Substitutions in a nanobody designed against TolA

Target, the cell envelope integrity inner membrane protein TolA: MNRKVYLLAATLLIGCQGNDQQSQKQKQEFRVVNSWANDFINAVMGDFSDINEYAGRSCTIRVHQPKGSHKITGMRVVEGDTRLCIAATKAIQAASDKGVLPLTPGPVGEEFPLDINP

Starting nanobody (both chains numbered sequentially as shown): DVQLVESGGGSVQAGGSLRLSCAASGKIDKIFIMGWFRQAPGKEREGVAAGQTFSDTTYYADSVKGRFTVSLDNAENTVYLQMNSLKPEDTALYYCAASRAVYIEEIKPSDFDYWGQGTQVTVSS

Predicted starting complex, target first:
């Protein structure tokens, strides 16, 4: 069973690396973003019991989550199968209503894509 | 690519009722929110009521809660606004609007992608 829900986090726009301190900062930010992405996906999957009904389909949703909030304040479908996108919206909203979504880390903006490929 | 056509506007005395309709046509497969805005002369367009096309979730401006009801007929791709207990302050040009957003926190013009031409509602005292 391959559940492919992943987060295309906002690109970390780190400028030209001027020294080793900036390289270590980039590595730390990748770890923070990756940890957050996994936590976000796990929280959403807890409310997405019917995801296997959509195997082979895809959906991309742009999500808005204010800094310091465990709640989503907006979602827009970018592309994908309408039925999967509706189901994903319901799962994301359920996780948001429960307060189980992680806070967005500093490197991630308040708006980010979520790609769902069951 | 989406067309919205309003109907049902008119004049009524305070305390009366009106029902607005808005039919959507065109590329509506990615329209997930439909609703109503209004604009009085000299004022900014403001959100009135909206609903998700795929659930029972609805949104209302505080000024209309308990008096107005939004409903959707997905088979006809039509949104309705039942306006009861109308007040002179409800006088405005009412616009139907549609959005590709699937979830919003409040009804803001920037969240809506398609707009009708508007239908006038006039409430006299």
């Amino acid at each position: 069973m391959n559940r492919k829900v992943y987060l295309l986090a906002a690109t970390l726009l780190i400028g030209c690396q001027g020294n080793d301190q900036q390289s270590q900062k980039q590595k730390q930010e990748f770890r923070v973003v990756n940890s957050w992405a996994n936590d976000f996906i796990n929280a959403v999957m807890g409310d997405f019991s019917d995801i296997n009904e959509y195997a082979g389909r895809s959906c991309t949703i742009r999500v808005h989550q204010p800094k310091g909030s465990h709640k989503i304040t907006g979602m827009r479908v970018v592309e994908g199968d309408t039925r999967l996108c509706i189901a994903a919206t319901k799962a994301i909203q359920a996780a948001s209503d429960k307060g189980v979504l992680p806070l967005t880390p500093g490197p991630v903006g308040e708006e980010f894509p979520l790609d769902i490929n069951p | 690519d989406v067309q919205l056509v309003e109907s049902g506007g008119g004049s009524v005395q305070a305390g009366g009722s009106l029902r607005l309709s808005c039919a959507a046509s065109g590329k509506i497969d990615k329209i997930f929110i439909m609703g109503w805005f209004r604009q009085a002369p000299g004022k900014e367009r403001e959100g009135v009521a909206a609903g998700q096309t795929f659930s029972d979730t609805t949104y209302y401006a505080d000024s209309v809660k308990g008096r107005f009801t939004v409903s959707l007929d997905n088979a006809e791709n039509t949104v309705y606004l039942q306006m009861n207990s109308l007040k002179p302050e409800d006088t405005a040009l009412y616009y139907c609007a549609a959005s590709r957003a699937v979830y919003i926190e409040e009804i803001k013009p920037s969240d809506f992608d398609y707009w009708g031409q508007g239908t006038q509602v006039t409430v006299s005292s």

All structures and outcomes here are computational predictions, untested by experiment.

The first trial, variant K30->L, was predicted to be affinity-lowering. In the binder's CDR1, K30 had formed hydrogen bonds with target T82 and the backbone of G80. A leucine side chain can form neither, which may have mattered, but the variant could not be placed reliably on the target. The starting design remained the incumbent.

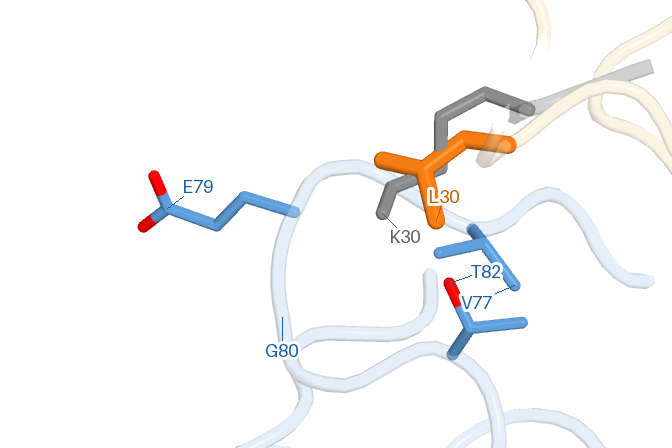
K30->L near target G80 and T82, with the old side chain gray, the new one orange and target residues blue. Dashes in these pictures mark polar contacts in a single prediction; the text follows the consensus of the predictions, so the two can differ.

Following D113->Y, predicted affinity fell sharply. The CDR3 aspartate had formed a salt bridge with target R76. Tyrosine removed the charge and added a bulky ring; with the resulting complex uncertain, the two effects could not be separated.

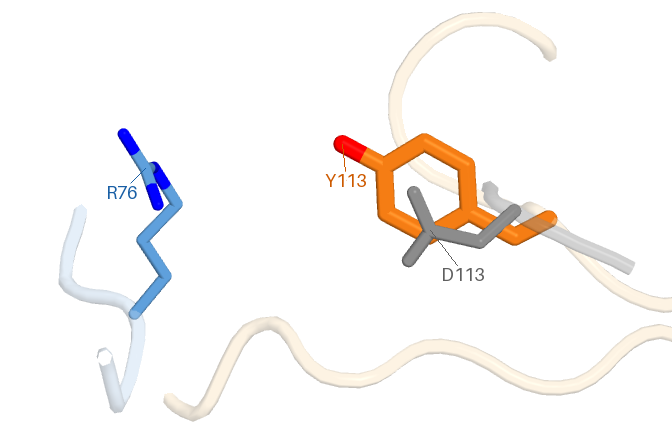
D113->Y beside target R76.

For R100->K, the affinity prediction showed no real departure from the incumbent, which was retained. Binder R100, in CDR3, had hydrogen-bonded to the backbone of target V77 while lying near the like-charged R76. Lysine kept the charge but only grazed both residues, suggesting that the hydrogen bond contributed little on balance.

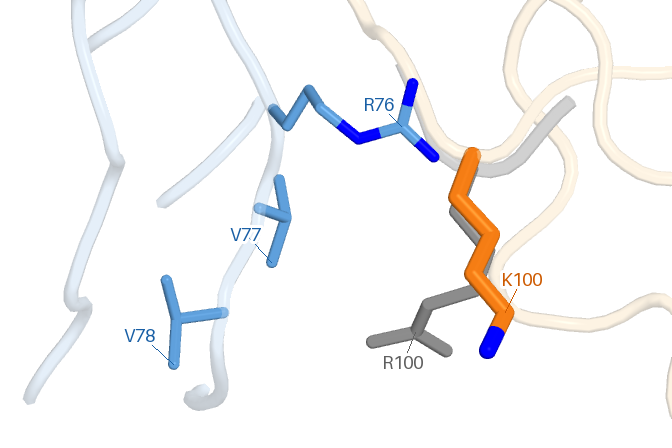
R100->K with target R76, V77 and V78.

Taken on its own, E105->A appeared to favor binding greatly in the prediction, and the variant became the incumbent. Both residues lay against target T73 and shared a backbone hydrogen bond with it. Elsewhere, binder Y103 gained contact with target I72, while K30 lost its bond to target G80 and F32 its contact with target V77. These shifts did not clearly explain the gain. Possibly glutamate had paid a cost for shedding water without finding a charged partner.

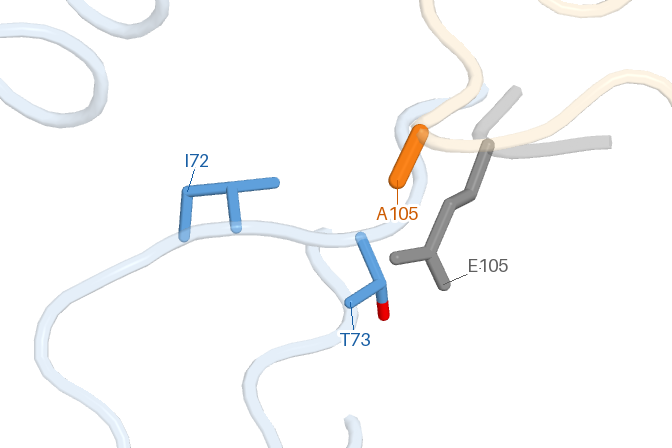
E105->A beside target I72 and T73.

Variant Q52->H was predicted to be strongly affinity-lowering. In the incumbent, this CDR2 glutamine hydrogen-bonded to Q93 on the target helix. Histidine is also polar, but its shorter, rigid side chain may not have reproduced the amide's geometry. No dependable binding arrangement emerged.

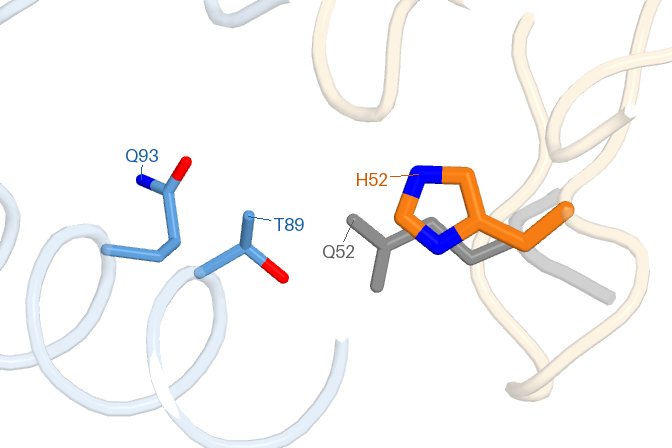
Q52->H with target T89 and Q93.

With A101->W, predicted affinity increased, and the substitution was carried forward. Alanine at this CDR3 position had touched only target R76, whereas tryptophan spread across H64, G74, M75 and R76. The broad indole ring probably helped by covering more of the target's strands. Binder D113 lost its salt bridge to R76, so that pairing was evidently dispensable in this setting.

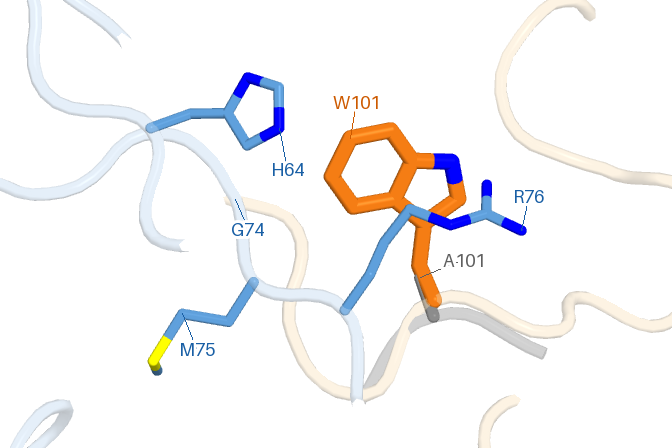
A101->W with target H64, G74, M75 and R76.

The prediction for F54->L was a steep decline from the incumbent. The CDR2 phenylalanine had rested against I86, T89 and K90 of the target helix. Leucine preserved hydrophobicity, yet left the binder's placement in doubt, suggesting that the size or flatness of the ring mattered.

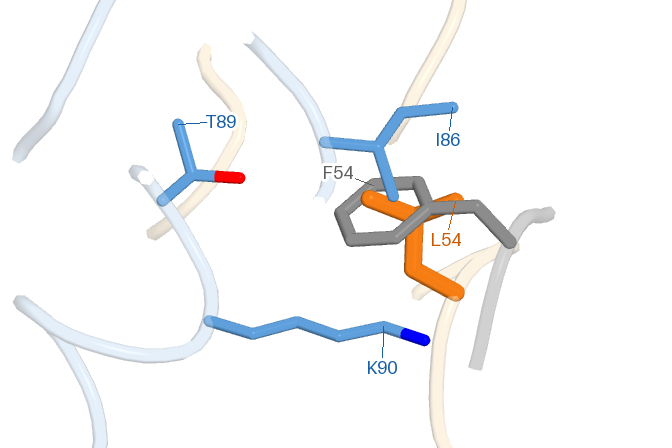
F54->L beside target I86, T89 and K90.

On its own, F54->D appeared to disfavor modelled binding heavily. Aspartate might in principle pair with target K90, but no reliable complex was obtained. A short, charged group was presumably a poor replacement for a ring covering I86 and the nonpolar parts of T89 and K90.

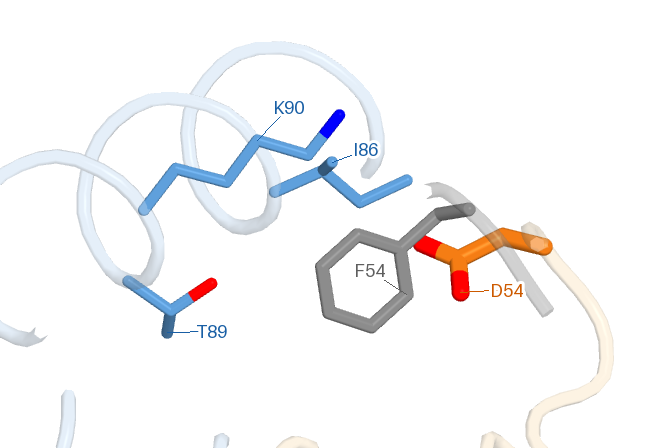
F54->D beside target I86, T89 and K90.

The double variant F54->G with S55->A was predicted to be strongly affinity-lowering. Binder S55 had only brushed target K90, while glycine removed the side chain at 54 altogether. The complex was again unresolved. Loss of the ring was the likelier cause, given the other substitutions at 54, although added flexibility or the change at 55 could have contributed.

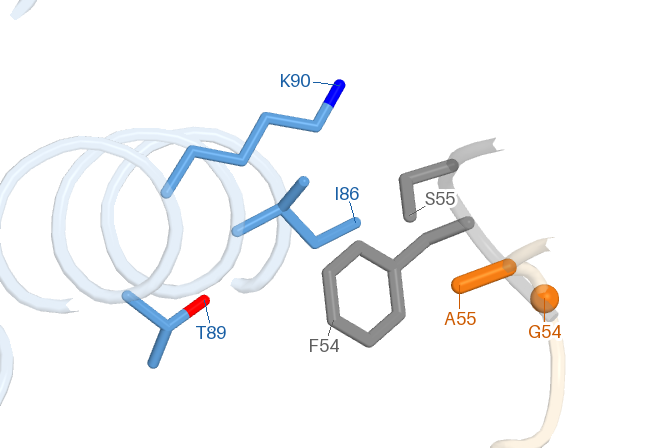
F54->G and S55->A with target I86, T89 and K90.

Following Y103->E, computed affinity dropped far below the incumbent's. This CDR3 tyrosine had contacted target I72, T73, G74, M75 and Q93, spanning loop, strand and helix, and its backbone had hydrogen-bonded to that of M75. The glutamate variant had no trustworthy placement, plausibly because a carboxylate could not replace the ring against isoleucine and methionine.

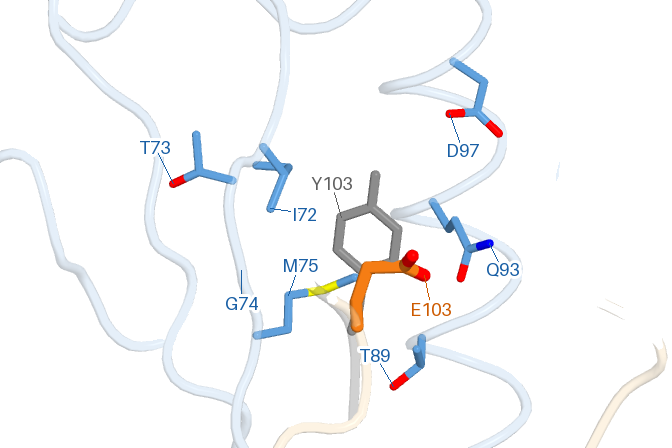
Y103->E, laid onto the earlier design's pose, with target I72, M75, Q93 and D97.

For Y103->N, the prediction was a large decline, also without a well-defined complex. Asparagine is neutral, so unwanted charge could not account for both results at this position. The shared loss of a broad aromatic surface offered a simpler explanation.

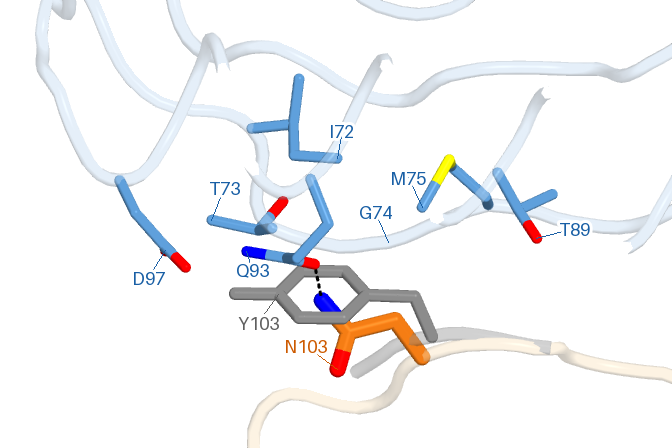
Y103->N with target I72, M75, Q93 and D97.

Taken together, T57->N and I104->S appeared to disfavor predicted binding strongly. In CDR2, T57 had hydrogen-bonded to target Q93, which asparagine scarcely reached. In CDR3, isoleucine and serine alike made only glancing contact with target T73 and G74. The lost bond may have been responsible, but so may a loss of hydrophobic support within the binder's loop.

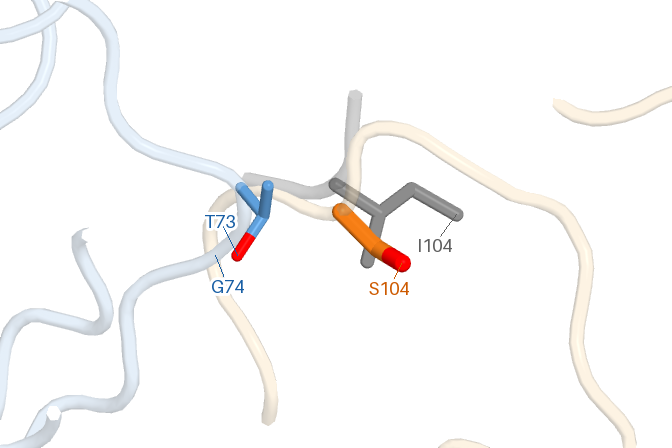
I104->S beside target T73 and G74.

The variant combining V102->I and I104->L was predicted to be affinity-enhancing and became the incumbent. Isoleucine at CDR3 position 102 kept valine's backbone hydrogen bond with target M75 and its contacts with M75, R76, V77 and T89, and additionally reached I86. Binder F32 regained contact with target V77, while L104 stayed peripheral. Fuller packing between the target's strand and helix was a plausible explanation, though neither substitution was tested alone.

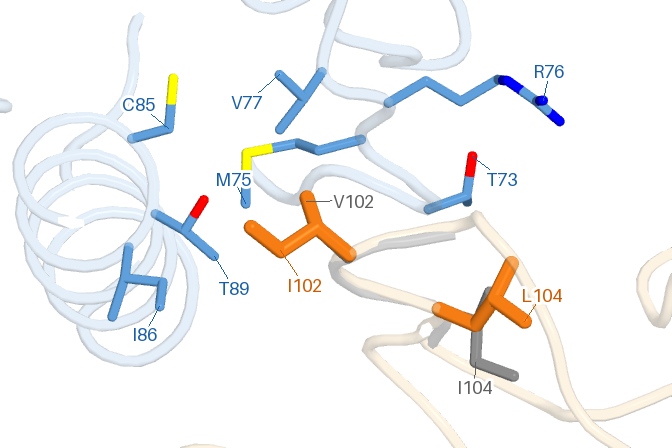
V102->I and I104->L with target T73, M75, V77, I86 and T89.

After R100->D, predicted affinity was essentially maintained, and the incumbent stayed. Aspartate replaced the like-charge encounter with target R76 by a salt bridge. Since arginine, lysine and aspartate made little difference here, charge at this position seemed unimportant, perhaps because water screened it.

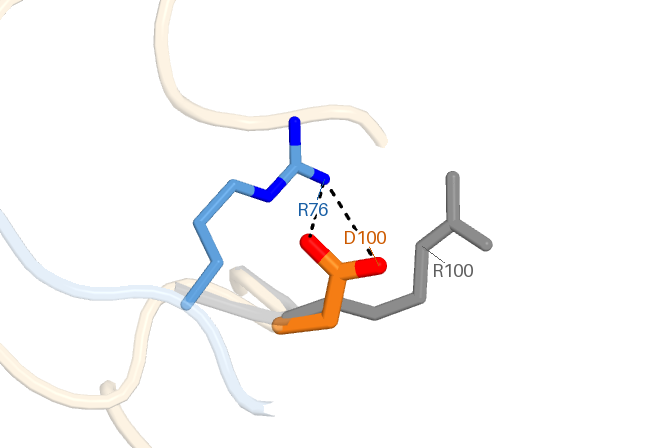
R100->D beside target R76.

The affinity prediction for Y103->W was a decline from the incumbent. Tryptophan retained tyrosine's contacts and added a hydrogen bond to target Q93. However, binder Q52 and T57 lost their bonds to Q93, and F54 lost contact with target T89. The larger ring apparently gained its bond at the expense of CDR2's fit against the helix.

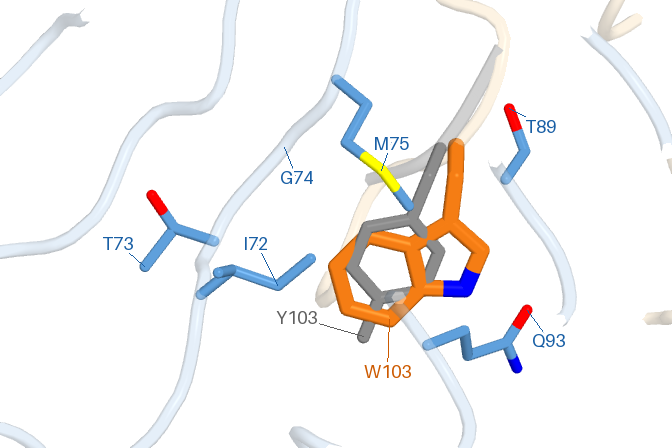
Y103->W with target I72, M75, T89 and Q93.

By itself, Y103->L appeared to disfavor modelled binding severely. Leucine kept the backbone bond with target M75 and still touched I72, M75 and Q93, but no longer covered T73 and G74. Hydrophobicity alone thus seemed insufficient, and a flat ring of tyrosine's size the best match among those tried.

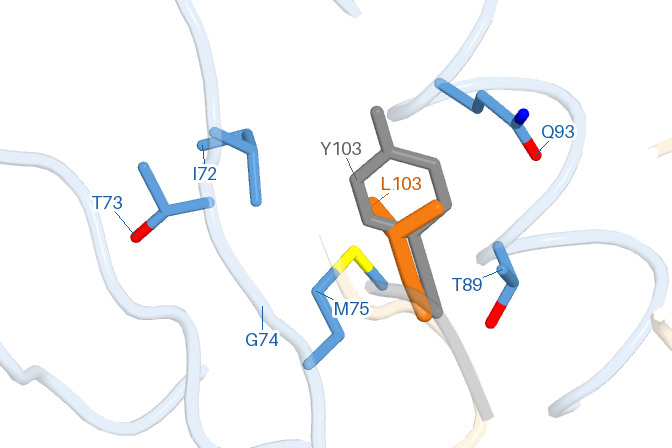
Y103->L with target I72, T73, G74, M75 and Q93.

The variant pairing I102->T with A105->M was predicted to be roughly affinity-preserving and was not adopted. Threonine gave up most of isoleucine's nonpolar contacts but added hydrogen bonds to target T89 and the backbone of M75. Methionine reached target K71 as well as T73, and both positions kept their backbone pairing. In CDR1, K30 bonded to target T82, and F32 shifted from target V77 to T82 and I86. Gains and losses may have cancelled.

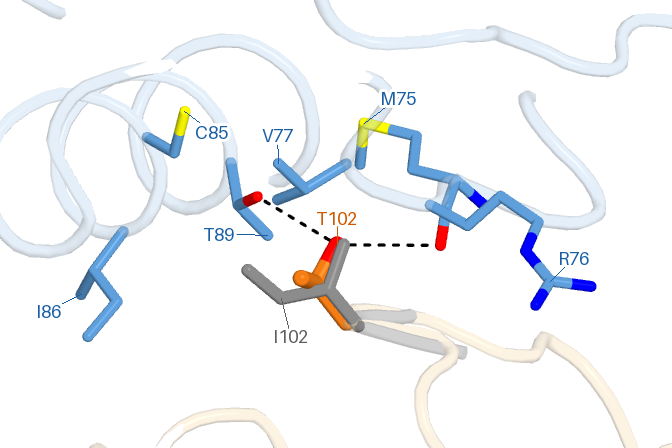
I102->T with target M75, V77, I86 and T89.

With W101->E and Y103->L together, predicted affinity decreased greatly, and the incumbent was kept. Glutamate formed a salt bridge with target R76 but left H64, G74 and M75 uncovered, while L103 touched only M75 and Q93. Binder Q52 and T57 lost their bonds to Q93, and I102 its contact with R76, although CDR1 gained contacts with target G80, T82 and I86. Y103->L had already been very costly alone, so glutamate's own effect was unclear; it brought no evident rescue.

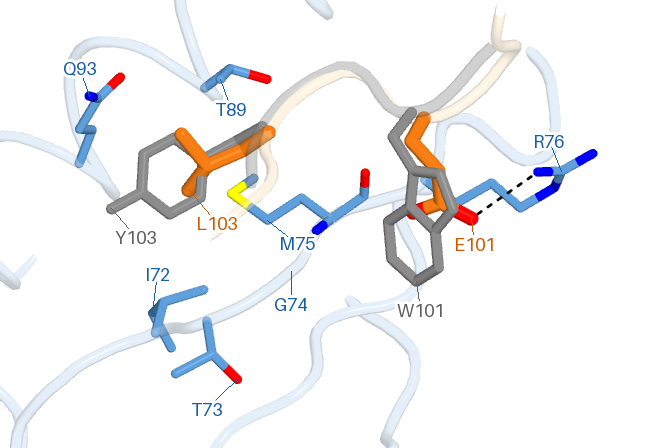
W101->E and Y103->L with target G74, M75, R76 and Q93.

The best design overall carried A101->W, V102->I, I104->L and E105->A. It had a confidently modelled interface and was predicted to bind far better than the starting nanobody.

Final sequence: DVQLVESGGGSVQAGGSLRLSCAASGKIDKIFIMGWFRQAPGKEREGVAAGQTFSDTTYYADSVKGRFTVSLDNAENTVYLQMNSLKPEDTALYYCAASRWIYLAEIKPSDFDYWGQGTQVTVSS

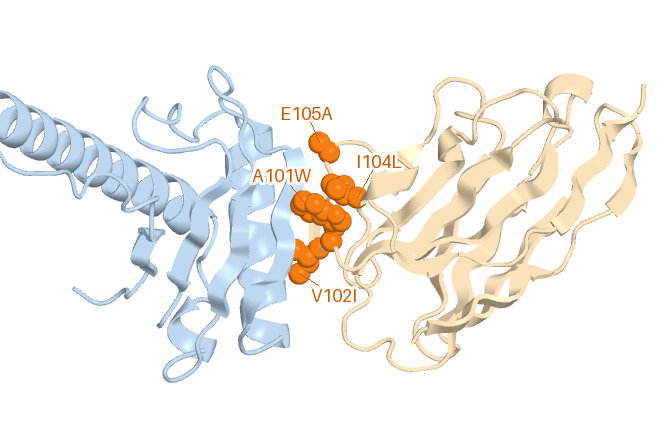
The whole final complex, with the target pale blue, the binder pale orange and side chains that differ from the start as orange spheres.

Against TolA, the predictions favored a CDR3 whose backbone paired with the target strand at T73 and M75, flanked by well-fitted aromatic side chains: tryptophan at binder position 101, across target H64 and G74 to R76, and tyrosine at 103, between target I72, M75 and Q93. Isoleucine at 102 with leucine at 104 was favored, although threonine at 102 was tolerated alongside methionine at 105. At 105, alanine was much preferred to glutamate. Against the target helix, the predictions favored binder F54 covering I86, T89 and K90, with Q52 and probably T57 as hydrogen-bonding partners for Q93.

The changes to avoid were smaller, nonaromatic residues at 54 or 103, a larger ring at 103 and histidine at 52. Leucine at 30 and tyrosine at 113 were also disfavored in the starting design, though neither original residue kept its contacts in the final one. Adding a salt bridge to target R76 brought no evident predicted benefit, whereas covering that part of the target with an aromatic ring did.